The target is the mitochondrial import inner membrane translocase subunit Tim21 from rosids, possibly just one domain of it.

Target sequence: MFVAGYKIFNKALKRVQDDAQVRMRVGYPITGYGQESRNRAARQRIPNRIWHDEEGVEHVEVNFYIRGPHGAGKVFAEMFNDQADKQWKYTYLIVQIQAPSQAQLILESYLPSYNAAN

Starting minibinder sequence: ERSALEELLYKAIRAKSERAFREAFDEFLRLWARNGGSESVDGYSIREIRRRFAFAYKAFRERLRQ

Predicted structure:
């Protein structure tokens, strides 16, 4: 069964793991998980929301945590399926670094109406 | 007294260039992340604010299309 939420989670996590600024702050390798819990199964459940905008475009929103050898953070991601080419593109991808110190890294930023007709 | 969110939206509405619009939107994203990415900040629904940004961008783009 396809779950769009886990697909978008995997895309966002890979992009985060490959980002030089994130790696510099939290180290490498970087692991992702969905919730702060002692229960391993609960930690792997990725909070997500799937919805369609007024033009019928599918959007997927995921939130998850990351941890590396030197730090940790929270990731906020949303992607949409562009009707023009049927490819998933970011609306935003933001990493809130929580340790060792706070920082907000905008890895991707895409204006909400870019996927509409020009 | 306007909130920081309303001031960013107002800045986006008055933007004269795509760069200025993106700057306001990026500042909104930073504010949201700083507040933990919650569904509301200072009593404002983030989804509603994002909808307002999208509408403002459509209006901005229509003015440039001339």

All structures and binding outcomes here are computed predictions, not measurements.

Round 1 makes the swap S3E in the binder, which is predicted to be harmless. The serine lies in a loop with no lasting hold on the target. The variant's placement is uncertain, so little can be said about the glutamate. The starting design remains the running best.

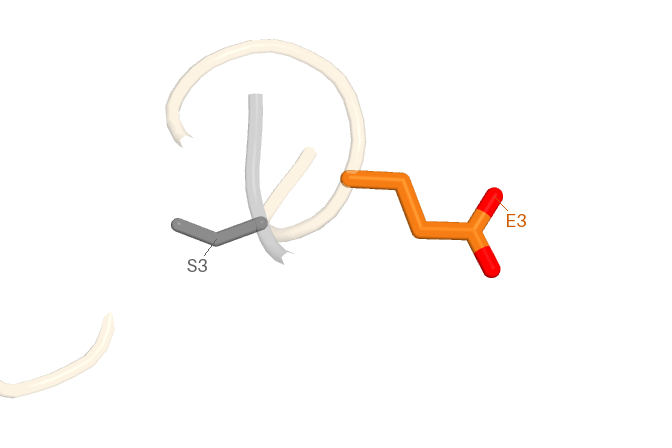
S3E, with no target residue near enough to draw; close-ups show old side chains in gray, new ones in orange and target residues in blue. Throughout, dashed lines are the polar contacts of just the one model drawn; the text counts only contacts that most of the models share.

Round 2 tries Y57K in helix 3, and predicted binding is about the same. The tyrosine rests against the target's L111 and S113, whereas the lysine only grazes target Y110. Elsewhere, binder A33 gains a backbone hydrogen bond to target Q96, and binder R50 nears the like-charged target R49. These changes may cancel, and the swap is not kept.

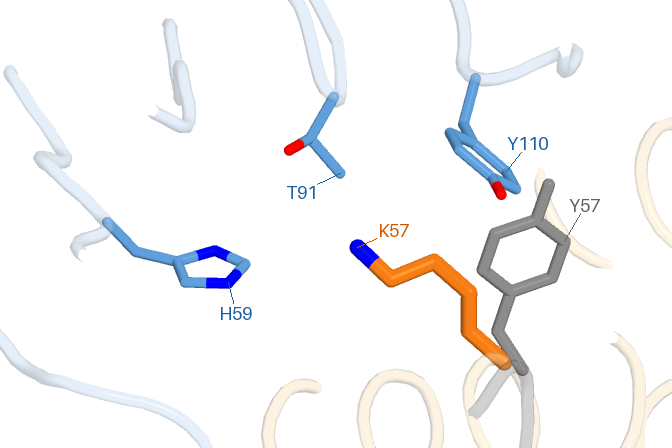
Y57K with target H59, T91 and Y110, the old binder overlaid on the new pose.

Round 3 combines R22Q, A33V and Y57K, giving a better predicted binder. In helix 2, Q22 preserves the arginine's hydrogen bonds to target S109. V33 settles against target F76, I94, Q96 and Q104, where alanine only brushed the last three. K57 now hydrogen-bonds to the backbone of target L111 and lies against S113. Binder R50 and F53 also gain contact with target W51 and L111, respectively.

Valine filling out a partly hydrophobic patch is a plausible explanation, especially as Y57K alone made little difference, but its effect is not isolated. All three swaps enter the running best.

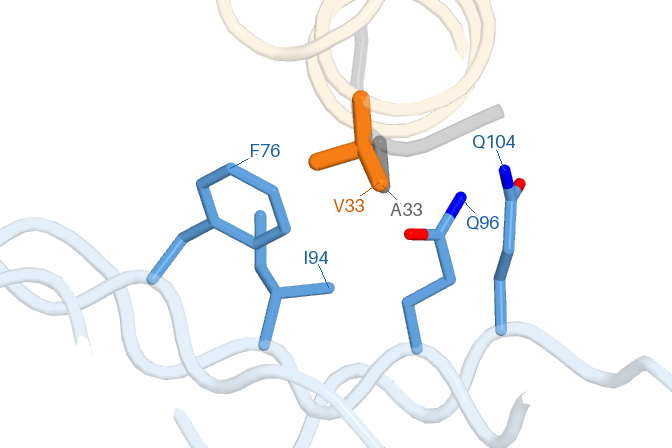
A33V with target F76, I94, Q96 and Q104.

Round 4 introduces R50D in helix 3, a large predicted loss. The arginine forms a salt bridge with target E78 and leans on W51 and L111. The variant cannot be placed reliably, but a short, negative aspartate would presumably give up that reach and be repelled by E78. The arginine stays.

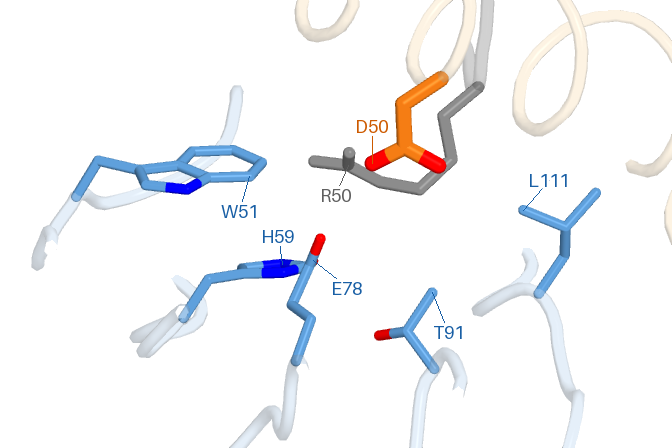
R50D with target W51, H59, E78, T91 and L111.

In round 5, V33P, G36P and F55L together are predicted to be very harmful, and are dropped. Beforehand, V33 covers the patch around target I94, the loop residue G36 skims target F76, and F55 makes no regular contact. No dependable pose emerges. Proline restricts the backbone and cannot donate a helical hydrogen bond, so the end of helix 2 may be distorted, though no single swap can be blamed.

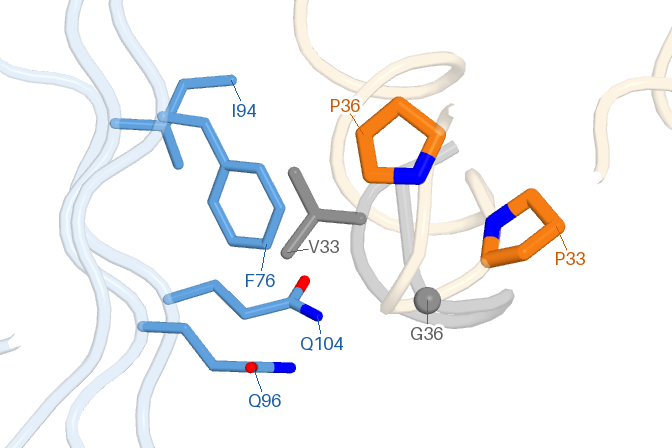
V33P and G36P overlaid on the earlier pose, with target F76, I94, Q96 and Q104.

Round 6 changes helix 2 with L29F, R30N and R34Q, and predicted binding is much weaker. L29 nestles among target Y92, I94 and I106. R30 lies against target I106 and hydrogen-bonds to the backbone of Q104, a residue R34 only just reaches. With the new pose unresolved, crowding by phenylalanine and the shorter reach of asparagine are both possible causes. None of the swaps is kept.

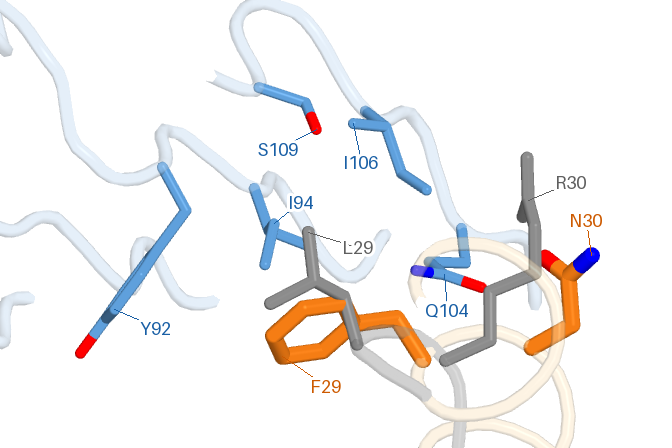
L29F and R30N with target Y92, I94, Q104, I106 and S109.

Round 7 tests F53Y in helix 3, which yields a poorer predicted binder and is set aside. Both rings sit against target L111, so the contacts do not explain the difference. The added hydroxyl may be unwelcome in a snug, nonpolar spot.

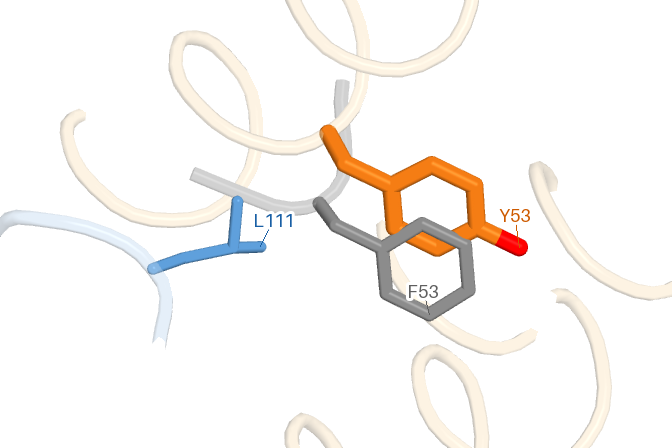
F53Y with target L111.

Round 8 brings G36M, F53W and A54L, for a large predicted loss. Originally, G36 lightly touches target F76, F53 meets target L111, and A54 sits at the edge of target L111, P112 and Y114. All three side chains grow, which could overfill the interface, but there is no trustworthy pose to confirm it. The running best is unchanged.

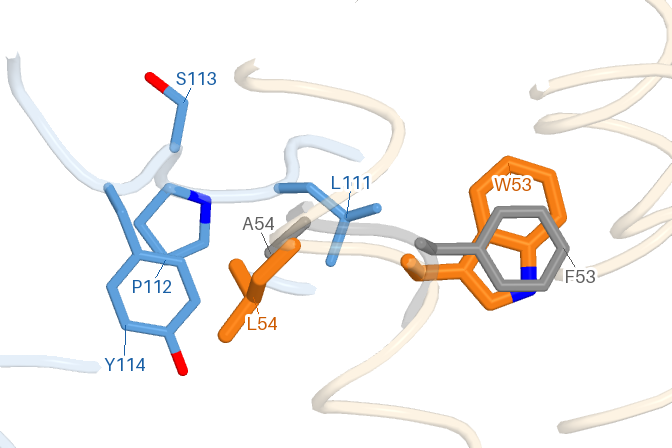
A54L and F53W overlaid on the earlier pose, with target L111, P112, S113 and Y114.

Round 9 makes the swap F53L, which is predicted to be helpful. Leucine keeps the contact with target L111 while its surroundings adjust. Binder F25 gains target Y110, binder I46 gains target Y92, and binder Q22 shifts a hydrogen bond from the backbone of target S109 to that of L111. Binder F21 loses target L111, and binder R50 loses target W51.

Taken with the tyrosine result, this suggests that a nonpolar side chain less bulky than a ring lets the helices seat better. F53L joins the running best.

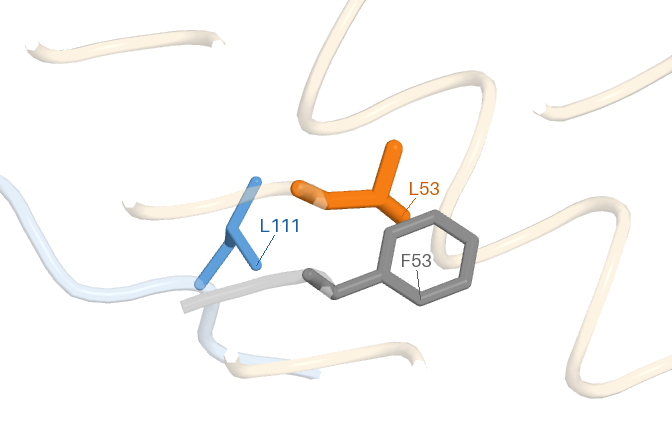
F53L with target L111.

Round 10 puts S38P into the loop after helix 2, and predicted binding is far weaker. The serine has no consistent target partner, and the variant finds no convincing placement, so contacts offer no explanation. The loop may need a shape that proline forbids. Serine is retained.

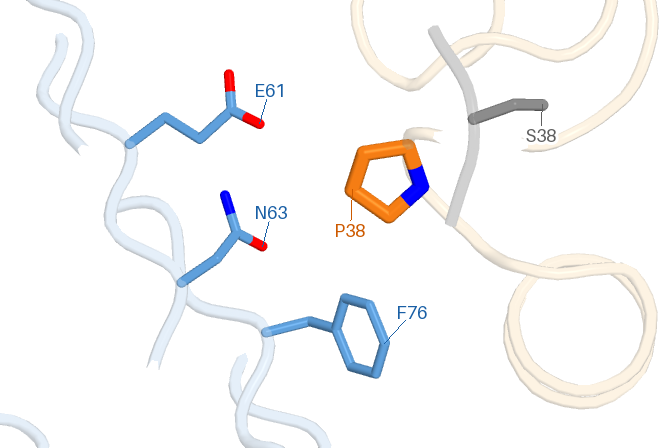
S38P with target E61, N63 and F76.

In round 11, Q22I, D26V and L53A make a much poorer predicted binder. Q22 hydrogen-bonds to target S109 and the L111 backbone, D26 bonds to target S109 while touching I106, and L53 rests on target L111. The new pose is uncertain, but isoleucine and valine side chains cannot form those bonds, and alanine offers less surface. Any of these could matter, and all are discarded.

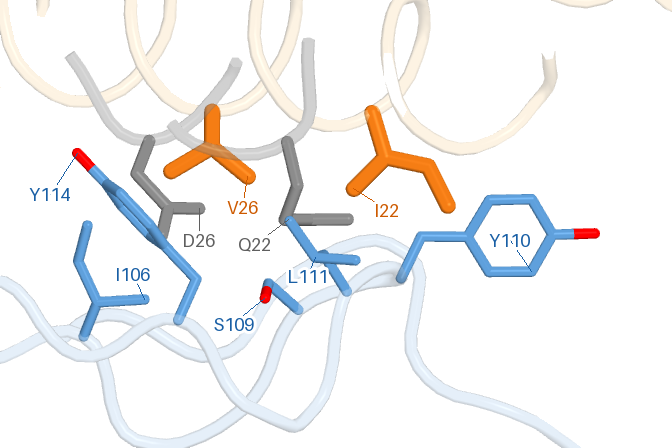
Q22I and D26V with target I106, S109, Y110, L111 and Y114.

Round 12 combines D26E, S45E and K58R for a predicted gain. E26 maintains the aspartate's contacts with target I106 and S109. Loop position 45 has no stable partner before or after. K58 lay against target Y114, while R58 loosely skirts target S113, N115, A116 and A117.

Elsewhere, binder R50 has its salt bridge to target E78 again, binder F21 regains target L111, and binder Q22 returns from the target's L111 backbone to that of S109. Binder W32 loses target F76 and I94. The benefit may come from this overall adjustment and cannot be assigned to one swap. All three pass into the running best.

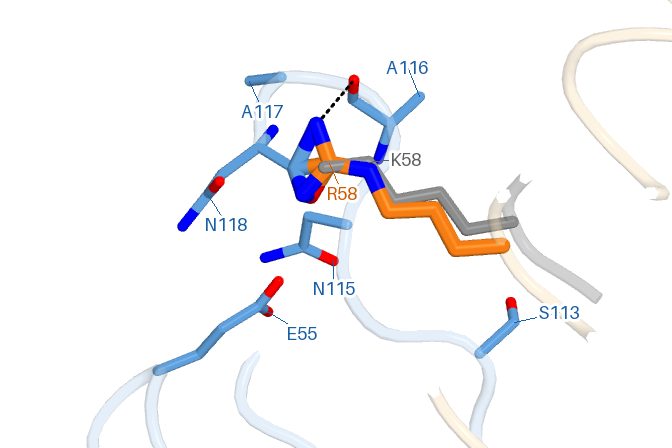
K58R with target E55, S113 and N115 through N118, the old binder overlaid on the new pose.

Round 13 replaces arginines in helix 3 with R47A, R51Q and R65Q, and predicted binding is weaker. A47 removes a positive charge close to target R49, which ought to be favorable. However, Q51 trades a salt bridge with target E54 for contact with target Y114, and position 65 stays unengaged. The lost bridge is the likeliest cause, though it is not tested alone. The arginines remain.

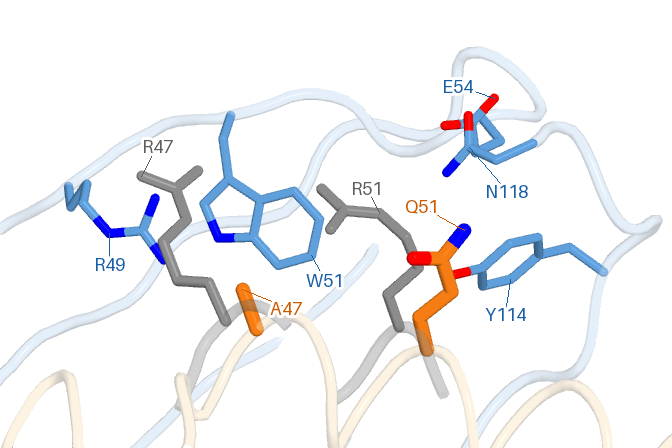
R51Q and R47A with target R49, W51, E54, Y114 and N118.

Round 14 tries E26S, R50H and R65I, a set predicted to be very harmful. E26 engages target I106 and S109, R50 pairs with target E78, and R65 has no lasting partner. The variant has no reliable pose. Serine may fall short of S109, and a shorter, mostly neutral histidine is a doubtful partner for E78. The set is rejected.

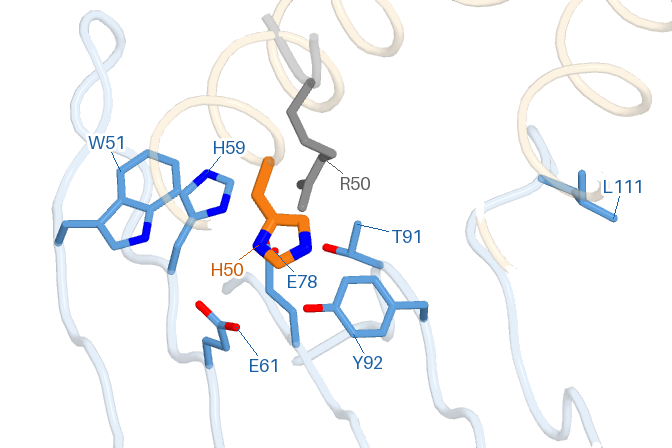
R50H with target W51, H59, E61, E78, T91, Y92 and L111.

With L29F, R34E and A54I, round 15 produces a large predicted loss. L29 fits against target Y92 and I94, R34 grazes target Q104, and A54 touches target Y114. The variant's position is unclear. Extra bulk at 29 or 54 is a suspect, as in earlier combinations, but neither is isolated. Nothing carries forward.

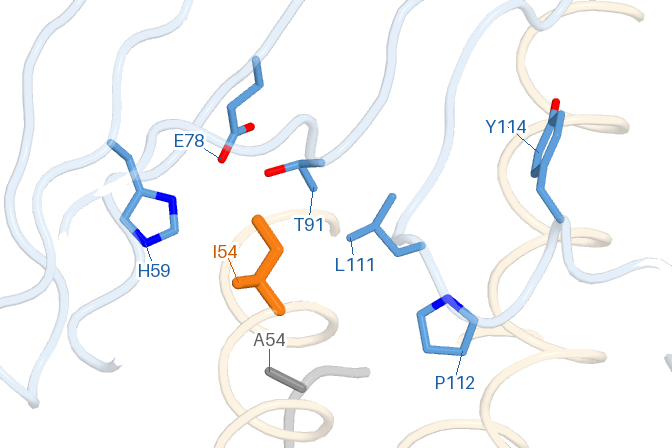
A54I with target H59, E78, T91, L111, P112 and Y114.

Round 16 makes the swap I46H in helix 3, and the result is a far poorer predicted binder. Neither residue holds a steady contact with the target here. Binder S38 gains a hydrogen bond to target E61, and binder R61 loses one to target S113, which hardly explains so large an effect. Isoleucine may support the binder's own core, and it stays.

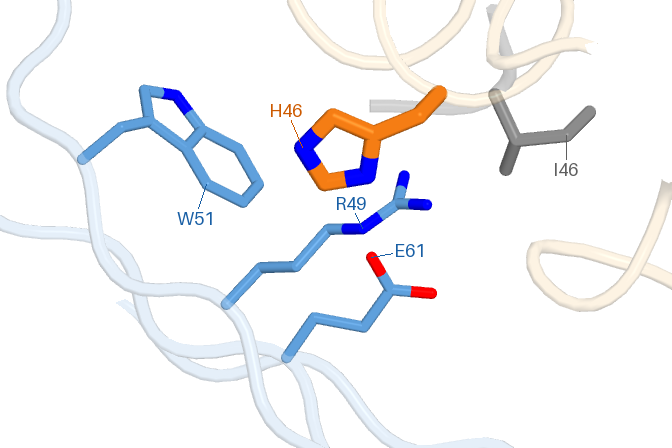
I46H with target R49, W51 and E61, the old binder overlaid on the new pose.

Round 17 tests R50L, which is predicted to be harmful. The salt bridge to target E78 gives way to faint contact with E78 and L111. Binder R47 takes over the pairing with E78, and binder A54 meets target L111. That substitute bridge, along with the absence of a negative charge at 50, may explain why the loss is milder than with aspartate. R50 is kept.

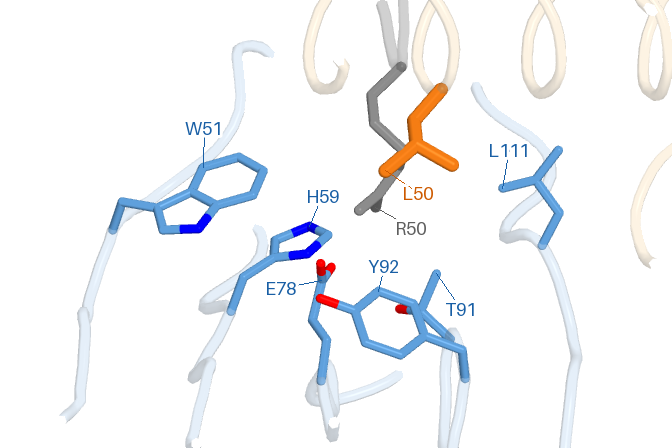
R50L with target W51, H59, E78, T91, Y92 and L111.

In round 18, R34Q, A54F and R58E leave predicted binding much weaker. Q34 brushes target Q104 as the arginine did. F54 lies against target L111 and P112, where alanine met Y114, and E58 only skims target Y114 in place of S113 and N115 through A117. Binder E26 gains packing against target S109, but binder R61 loses its hydrogen bond to target S113. The ring may displace helix 3, or the charge reversal may be costly near target E55. The swaps are not adopted.

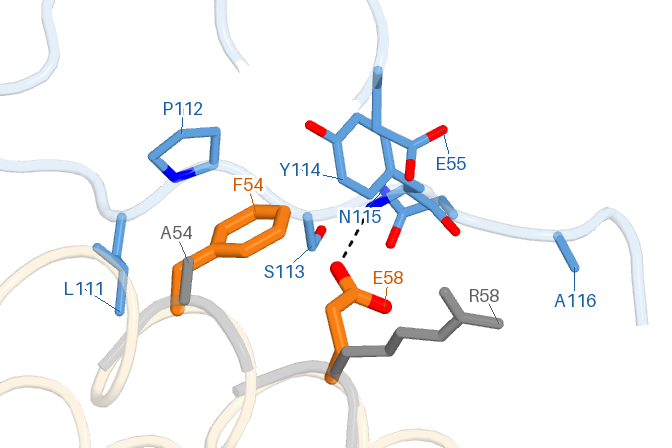
R58E and A54F with target E55 and L111 through A116.

Round 19 makes the swap R34A, which is predicted to be harmless. Both side chains have only marginal contact with target Q104, so the arginine seems to contribute little. This hints that the earlier losses involving position 34 came from the accompanying swaps. The running best stands.

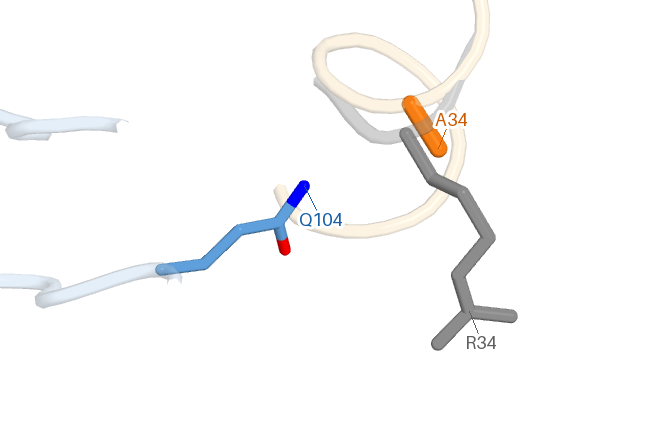
R34A with target Q104.

The best design overall comes from round 12 and carries R22Q, D26E, A33V, S45E, F53L, Y57K and K58R. It is a far better predicted binder than the start, with a confidently modelled interface.

Final sequence: ERSALEELLYKAIRAKSERAFQEAFEEFLRLWVRNGGSESVDGYEIREIRRRLAFAKRAFRERLRQ

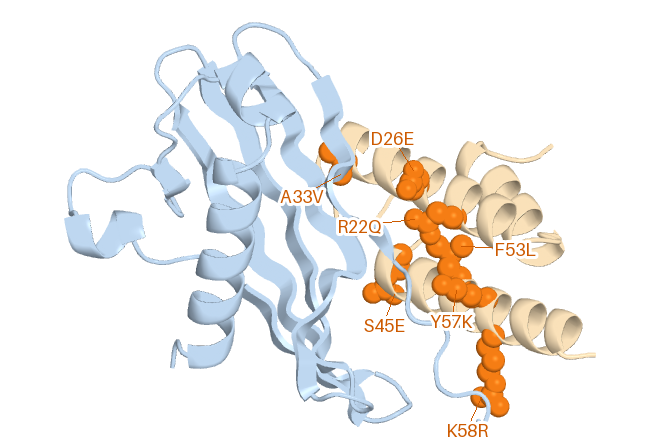
The final complex, with the target in pale blue, the binder in pale orange and side chains that differ from the start as orange spheres.

For this target, the predictions favor nonpolar side chains of well-matched size. On helix 2, binder L29, W32 and V33 cover the strand surface formed by target F76, Y92, I94 and Q96. Binder F21 and F25 meet target L111, and at nearby binder position 53, leucine is preferred to phenylalanine or tyrosine.

Around these, the favored design uses polar side chains with enough reach. Binder Q22 and E26 hydrogen-bond to target S109, R30 to target Q104, K57 to the target's L111 backbone, and R61 to target S113. Arginine at binder position 50, paired with target E78, has direct support from single swaps. The case for binder R51 pairing with target E54 is less direct.

The predictions argue against an acidic or nonpolar residue at binder position 50, histidine at 46 and proline at 38. Greater bulk at 29 or 54, prolines at 33 and 36, and nonpolar residues at 22 and 26 also look risky, though these appear only in combinations. Binder positions 3 and 34 seem more tolerant.